Student: The target is the large ribosomal subunit protein bL21, from Bacteria, and the binder is a nanobody. Residues are numbered sequentially along each chain.

Target: MYAILNIGGKSYKISKDSEILVDLREAKEGEKLSFNTVTLFRDEKEIIVGTPYVDKIKVDAKVVDPLVKGEKQTVFKYKSKTNYRVKTGHRQKFTLIKITDIKAAKATAAAE
Starting binder: QVQLQESGGGLVQAGGSLRLSCKASGITVSNYDMTWYRQAPGKERELVALILDDGTRVTVDSVKGRFTISRDNVQNTVYLEMNNLKPEDTAVYYCNALKLGYPPGYWGQGTQVTVSS

Tutor: Every structure here, and every verdict on binding, is computed from modelled complexes and the scores of their interfaces; none of it is measured.

Student: The first round puts a substitution in CDR2: L to F at position 52. How would you classify its effect on binding: increased, decreased or unchanged?

Tutor: Increased, by prediction, so F52 joins the parent sequence. L52 only grazes the target's Y2, R42 and I47. F52 lies against L40, R42 and I47, although the binder's L50 gives up its own contact with L40. A likely reason is that the larger aromatic ring covers more of this mostly apolar patch.

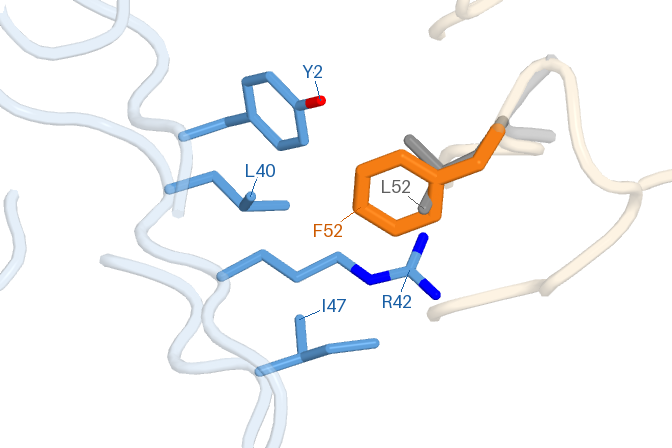
L to F at position 52, with the old side chain in gray, the new one in orange and target residues Y2, L40, R42 and I47 in blue. Dashes in these pictures mark polar contacts in a single prediction; some don't hold up in repeat predictions, and the text doesn't count them.

Student: Next, L to Q at position 100, in CDR3. Is predicted binding worse or better?

Tutor: Neither; it is computed to be about the same, and the parent sequence keeps L100. That leucine sits against the target's K13 and I14. Q100 stays on K13, loses I14, and hydrogen-bonds to S15 and S18, while the binder's N96 picks up a hydrogen bond to S11. Perhaps the new polar contacts simply offset the lost apolar one.

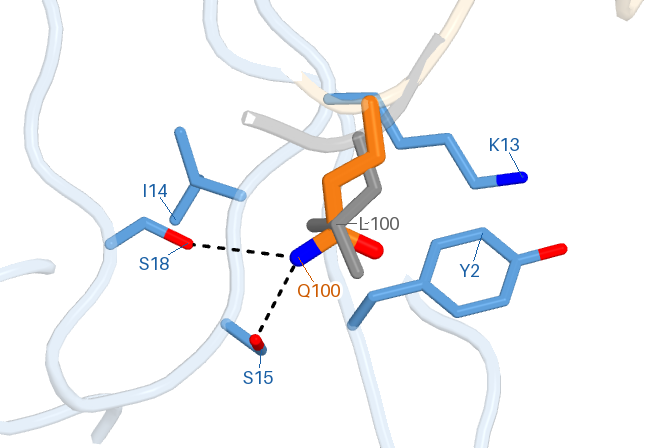
L to Q at position 100, with target residues Y2, K13, I14, S15 and S18.

Student: Then G to S at position 105, near the end of CDR3. Does the variant gain or lose affinity?

Tutor: It is predicted to lose affinity, so G105 stays. The glycine's backbone hydrogen-bonds to the backbone of the target's S11. In the variant, the serine's side chain makes the bond to S11's backbone instead. One inference is that even a small side chain is unwelcome in this spot.

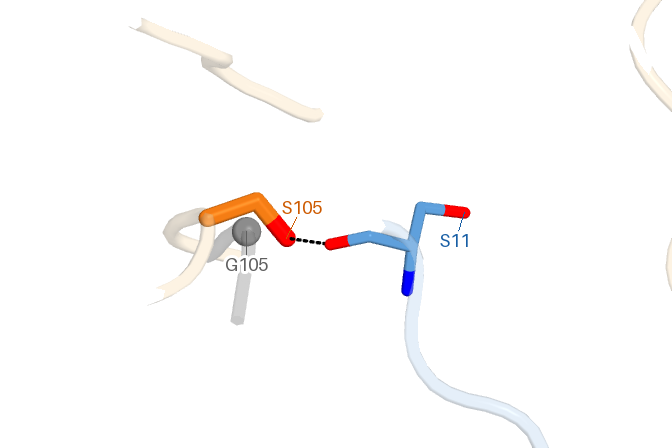
G to S at position 105, with target residue S11.

Student: What about its neighbor, P to W at position 104? Would that make the binder better?

Tutor: Probably not; the prediction is roughly level, and P104 is retained. The proline touches the target's K10 and Y12. W104 keeps Y12, leaves K10 and reaches L21 and F94, and the binder's P103 also gains contacts with L21. The contacts look richer, so they don't explain why the design fails to improve.

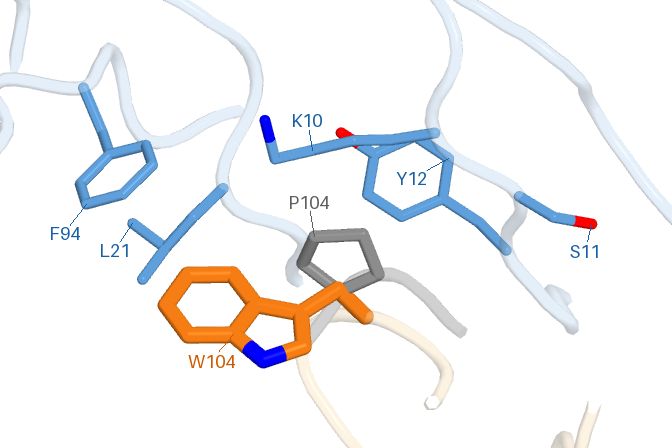
P to W at position 104, with target residues K10, S11, Y12, L21 and F94.

Student: This round pairs two substitutions: T to L at position 56 in CDR2, and L to V at position 98 in CDR3. Do they weaken or strengthen the grip?

Tutor: They strengthen it, according to the model, and both enter the parent sequence beside F52. T56 hardly meets the target's R42 and I47, whereas L56 rests on I47, a natural match of apolar with apolar. V98 keeps L98's contacts with I4, S11 and K13 but drops Y12. Elsewhere, the binder's D33 gains a hydrogen bond to Y2, and Y37 gains both a hydrogen bond and packing against T39. Since the two changes came together, neither can be given the credit.

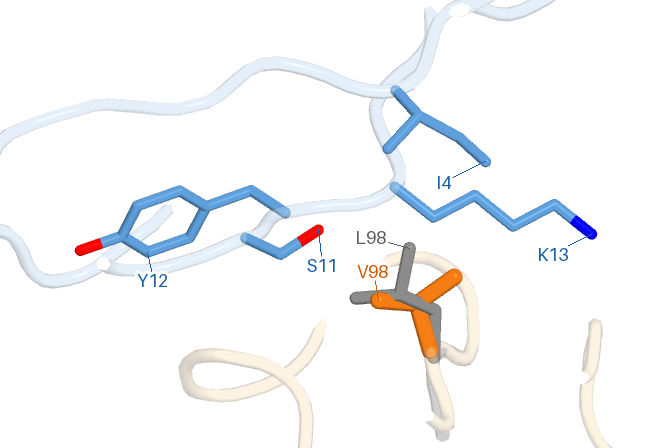
L to V at position 98, with target residues I4, S11, Y12 and K13.

Student: Back to position 52, now F to V. Suppose someone swapped that in. Would it be an upgrade?

Tutor: No, a large downgrade by prediction, and F52 stays. In this parent sequence F52 covers the target's Y2, L40, R42 and I47; V52 only brushes Y2 and R42. The binder's L47 and L50 pick up V49 and L40, but V58 lets go of V49. Valine is probably too small to fill the space the ring occupied.

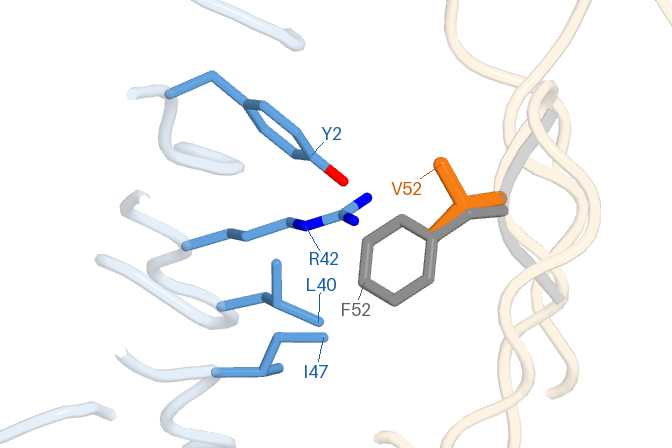
F to V at position 52, with target residues Y2, L40, R42 and I47.

Student: And F to L at position 52, the residue the starting design had? Increased, decreased or unchanged?

Tutor: Decreased, and again the predicted drop is large; F52 remains. L52 keeps only R42 out of the four target residues. L47 and L50 compensate as they did with valine, but V58 loses V49 and D33 loses its hydrogen bond to Y2. As with valine, the smaller side chain seems to leave the patch undercovered.

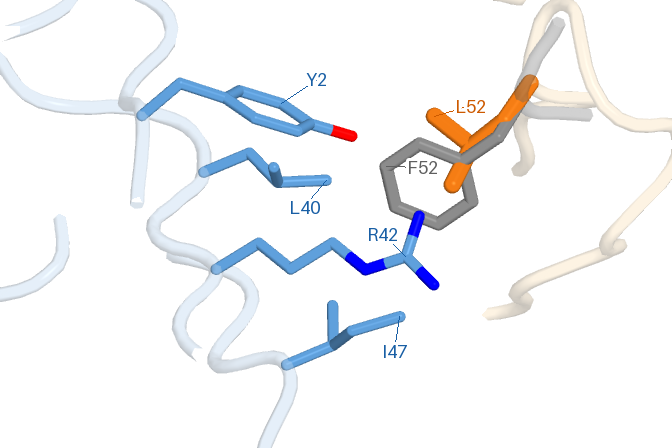
F to L at position 52, with target residues Y2, L40, R42 and I47.

Student: Position 105 again, this time G to R. Worse or better?

Tutor: Much worse, as computed, so G105 is kept. The glycine's backbone bond to the target's S11 can't be compared with anything, because the model doesn't settle on a reliable placement for the variant. The inference from serine extends here: a long, charged side chain would be harder still to accommodate.

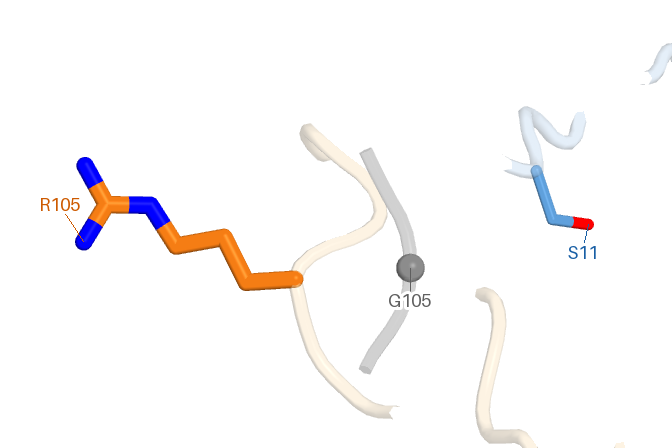
G to R at position 105, laid onto the earlier design's pose, with target residue S11.

Student: Another pair: L to W at position 56 and P to V at position 104. Does affinity go up or down?

Tutor: The variant is expected to lose affinity, and the parent sequence is unchanged. L56 rests on the target's I47, but W56 only skims R42. V104 keeps Y12 and loses K10. V98 and P103 gain contacts with Y12 and L21, while D33 loses its hydrogen bond to Y2. Losing the apolar contact with I47 may contribute, but the pair can't be separated.

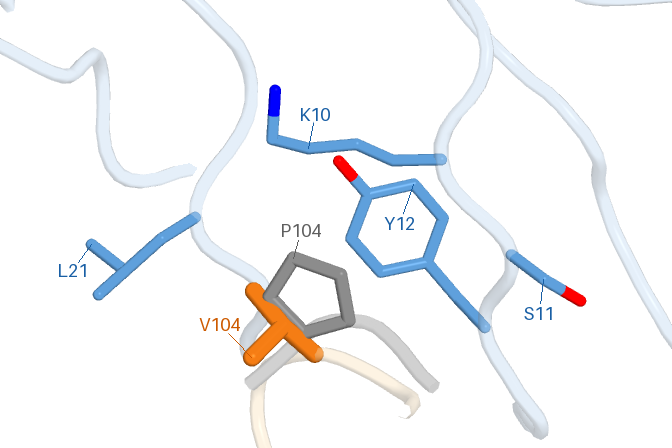
P to V at position 104, with target residues K10, S11, Y12 and L21.

Student: Now L to W at position 100. Would that make the binder better?

Tutor: Probably not; it is predicted to be worse, so L100 stays. W100 actually touches more of the target than L100 does, adding Y2 and S15 to K13 and I14, and L47 gains V49. Against that, D33 loses its hydrogen bond to Y2 and W107 loses its contact with S11. Perhaps so bulky a side chain disturbs its surroundings more than it helps.

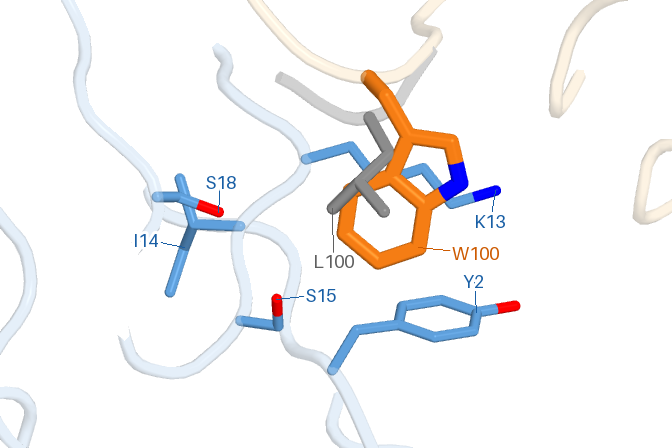
L to W at position 100, with target residues Y2, K13, I14, S15 and S18.

Student: The same position, but L to F at 100, together with P to Y at position 103. Weaker or stronger grip?

Tutor: Stronger, by prediction, and both substitutions are carried forward. F100 reaches the same four target residues as W100 did: Y2, K13, I14 and S15. P103 has no lasting contact in the parent sequence, while Y103 sits on L21 and F94. The binder's Y102 now meets E19 and L96, and N96 hydrogen-bonds to S11, though W107 again loses S11. Added aromatic contact on an apolar patch is a plausible reason, but the two changes can't be credited separately.

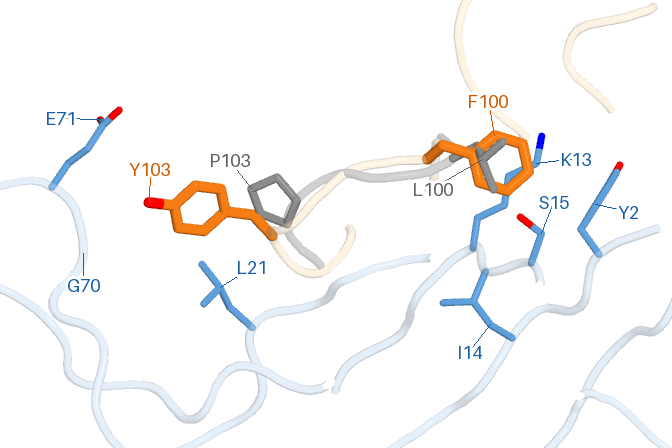
L to F at position 100 and P to Y at position 103, with target residues Y2, K13, I14, S15, L21, G70 and E71.

Student: Both positions change again: F to L at 100 and Y to H at 103. An upgrade?

Tutor: No, more of a wash in the predictions, and F100 and Y103 stay. L100 falls back to the target's K13 and I14, and H103 makes only slight contact with Y12 and L21. That is a visible loss of contact with no matching drop, which the contacts don't explain.

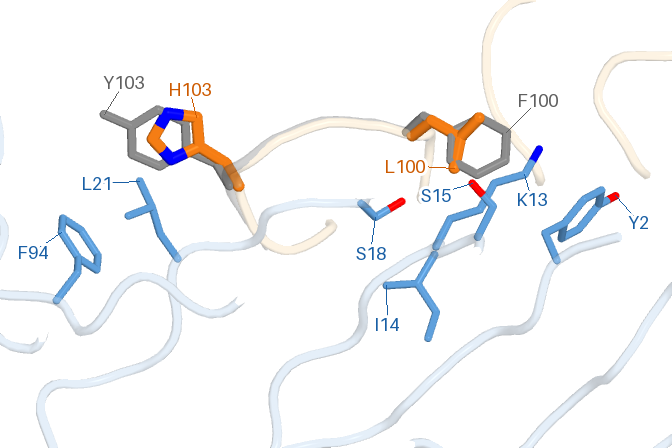
F to L at position 100 and Y to H at position 103, with target residues Y2, K13, I14, S15, S18, L21 and F94.

Student: Next, V to G at position 98 with Y to R at position 102. How do you classify that pair?

Tutor: Decreased, by prediction; V98 and Y102 remain. V98 touches the target's I4, S11 and K13, and G98 holds none of them. R102 keeps Y102's backbone bond to L21 and its contacts with L21 and L96, and forms a salt bridge with E19. D53 loses its salt bridge with K13. Glycine has no side chain to replace valine's contacts, a likely factor, though the pair hides each share.

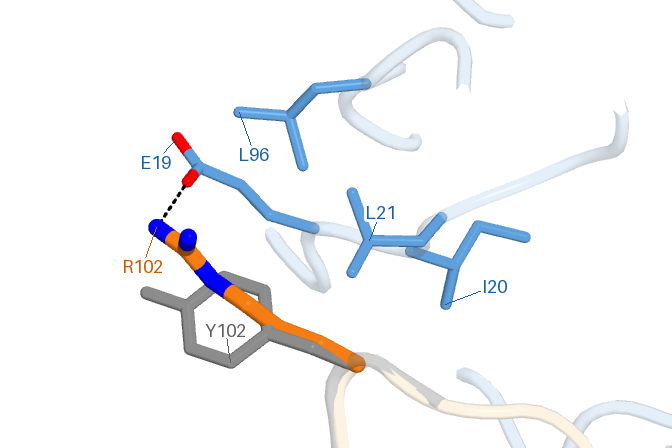
Y to R at position 102, with target residues E19, I20, L21 and L96.

Student: Position 52 once more, F to N. Worse or better?

Tutor: Neither; predicted binding is about unchanged, and F52 stays. N52 only brushes the target's Y2 and R42. D53 and D54 lose their salt bridges with K13 and R42, and V58 loses V49. Those losses resemble or exceed the ones seen with V and L, so the contacts don't explain this result.

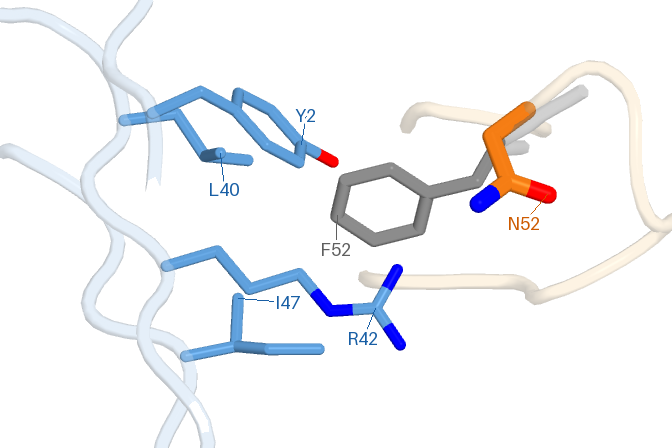
F to N at position 52, with target residues Y2, L40, R42 and I47.

Student: And V to E at position 98, on its own? Gain or loss?

Tutor: A large predicted loss of affinity, so V98 is kept. No dependable placement emerges for the variant, so its contacts can't be read. The probable reason is that a charged side chain suits this site, beside the target's I4, far less than an apolar one, even with K13 nearby.

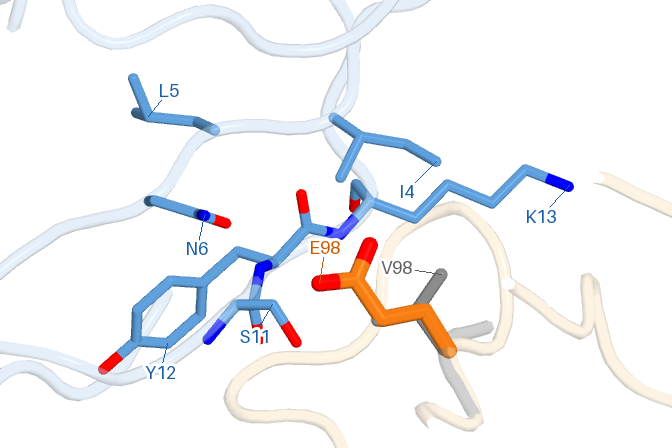
V to E at position 98, laid onto the earlier design's pose, with target residues I4, L5, N6, S11, Y12 and K13.

Student: Would Y to W at position 102 make the binder better?

Tutor: Probably not; it is computed to be about level, and Y102 stays. W102 keeps the backbone bond to the target's L21 and the contacts with E19 and L21, losing only L96. One large aromatic seems to stand in for another.

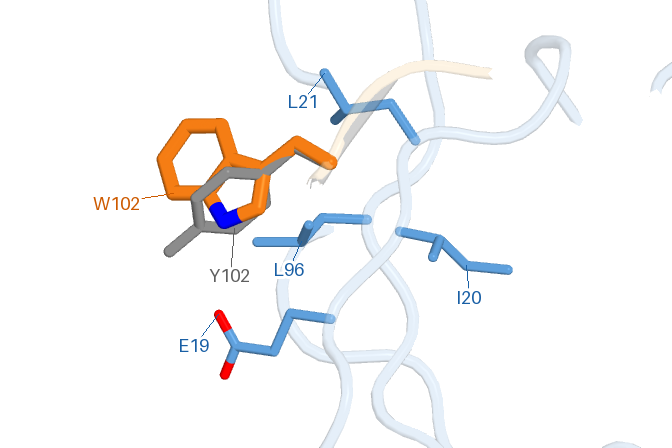
Y to W at position 102, with target residues E19, I20, L21 and L96.

Student: Then D to E at position 54 with L to Y at position 56. Weaker or stronger?

Tutor: Neither; the predicted grip is essentially the same, and the parent sequence stands. E54 keeps the salt bridge with the target's R42, and Y56 still rests on I47, so each role is preserved. D53 does lose its salt bridge with K13.

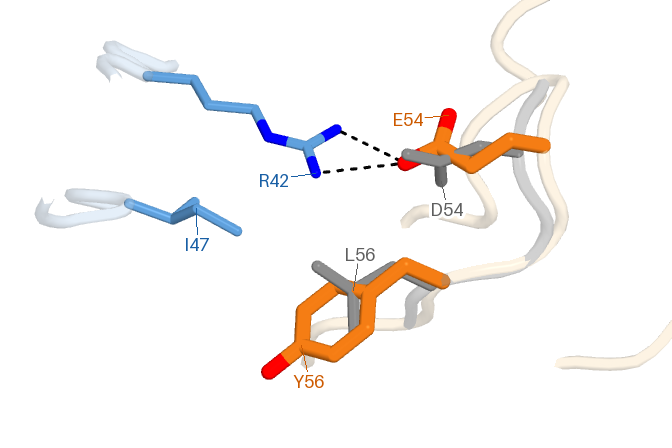
D to E at position 54 and L to Y at position 56, with target residues R42 and I47.

Student: So which sequence comes out best?

Tutor: The parent sequence as it now stands, with F52, L56, V98, F100 and Y103. It is predicted to bind far better than the starting design.

Final binder: QVQLQESGGGLVQAGGSLRLSCKASGITVSNYDMTWYRQAPGKERELVALIFDDGLRVTVDSVKGRFTISRDNVQNTVYLEMNNLKPEDTAVYYCNAVKFGYYPGYWGQGTQVTVSS

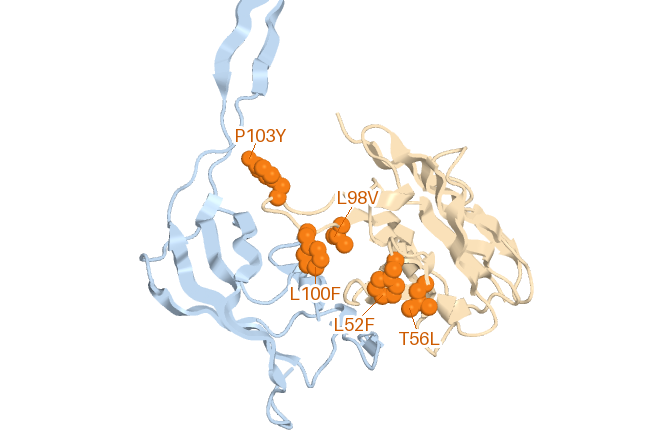
The whole final complex, with the target in pale blue, the binder in pale orange and the side chains that differ from the start as orange spheres.

Student: What does this target want from a binder?

Tutor: The predictions favor apolar side chains over its apolar patches, with acids facing its basic residues. At position 52, F beats L and V over L40 and I47, though N came out level in a later parent sequence, so the ring may not be essential. Position 56 suits L over I47; Y looks tolerable, and W fared worse, but only alongside another change. At 98, a modest apolar residue such as V fits beside I4, and a charge is the thing to avoid.

In CDR3, F100 and Y103 helped as a pair, yet L and H together matched them, so their separate worth is open. W at 100 looked worse in the one background tried. Position 102 accepts Y or W near L21, and 104 accepts P or W by Y12. Position 105 should stay G, since both S and R were predicted to hurt.

D33 and D53 pair with K13, and D54 with R42, where E also serves. None of these acids was tested by removing its charge, so their importance is inferred from contacts alone. More contact is also no guarantee: W at 100 and W at 104 both reached additional target residues without any predicted gain.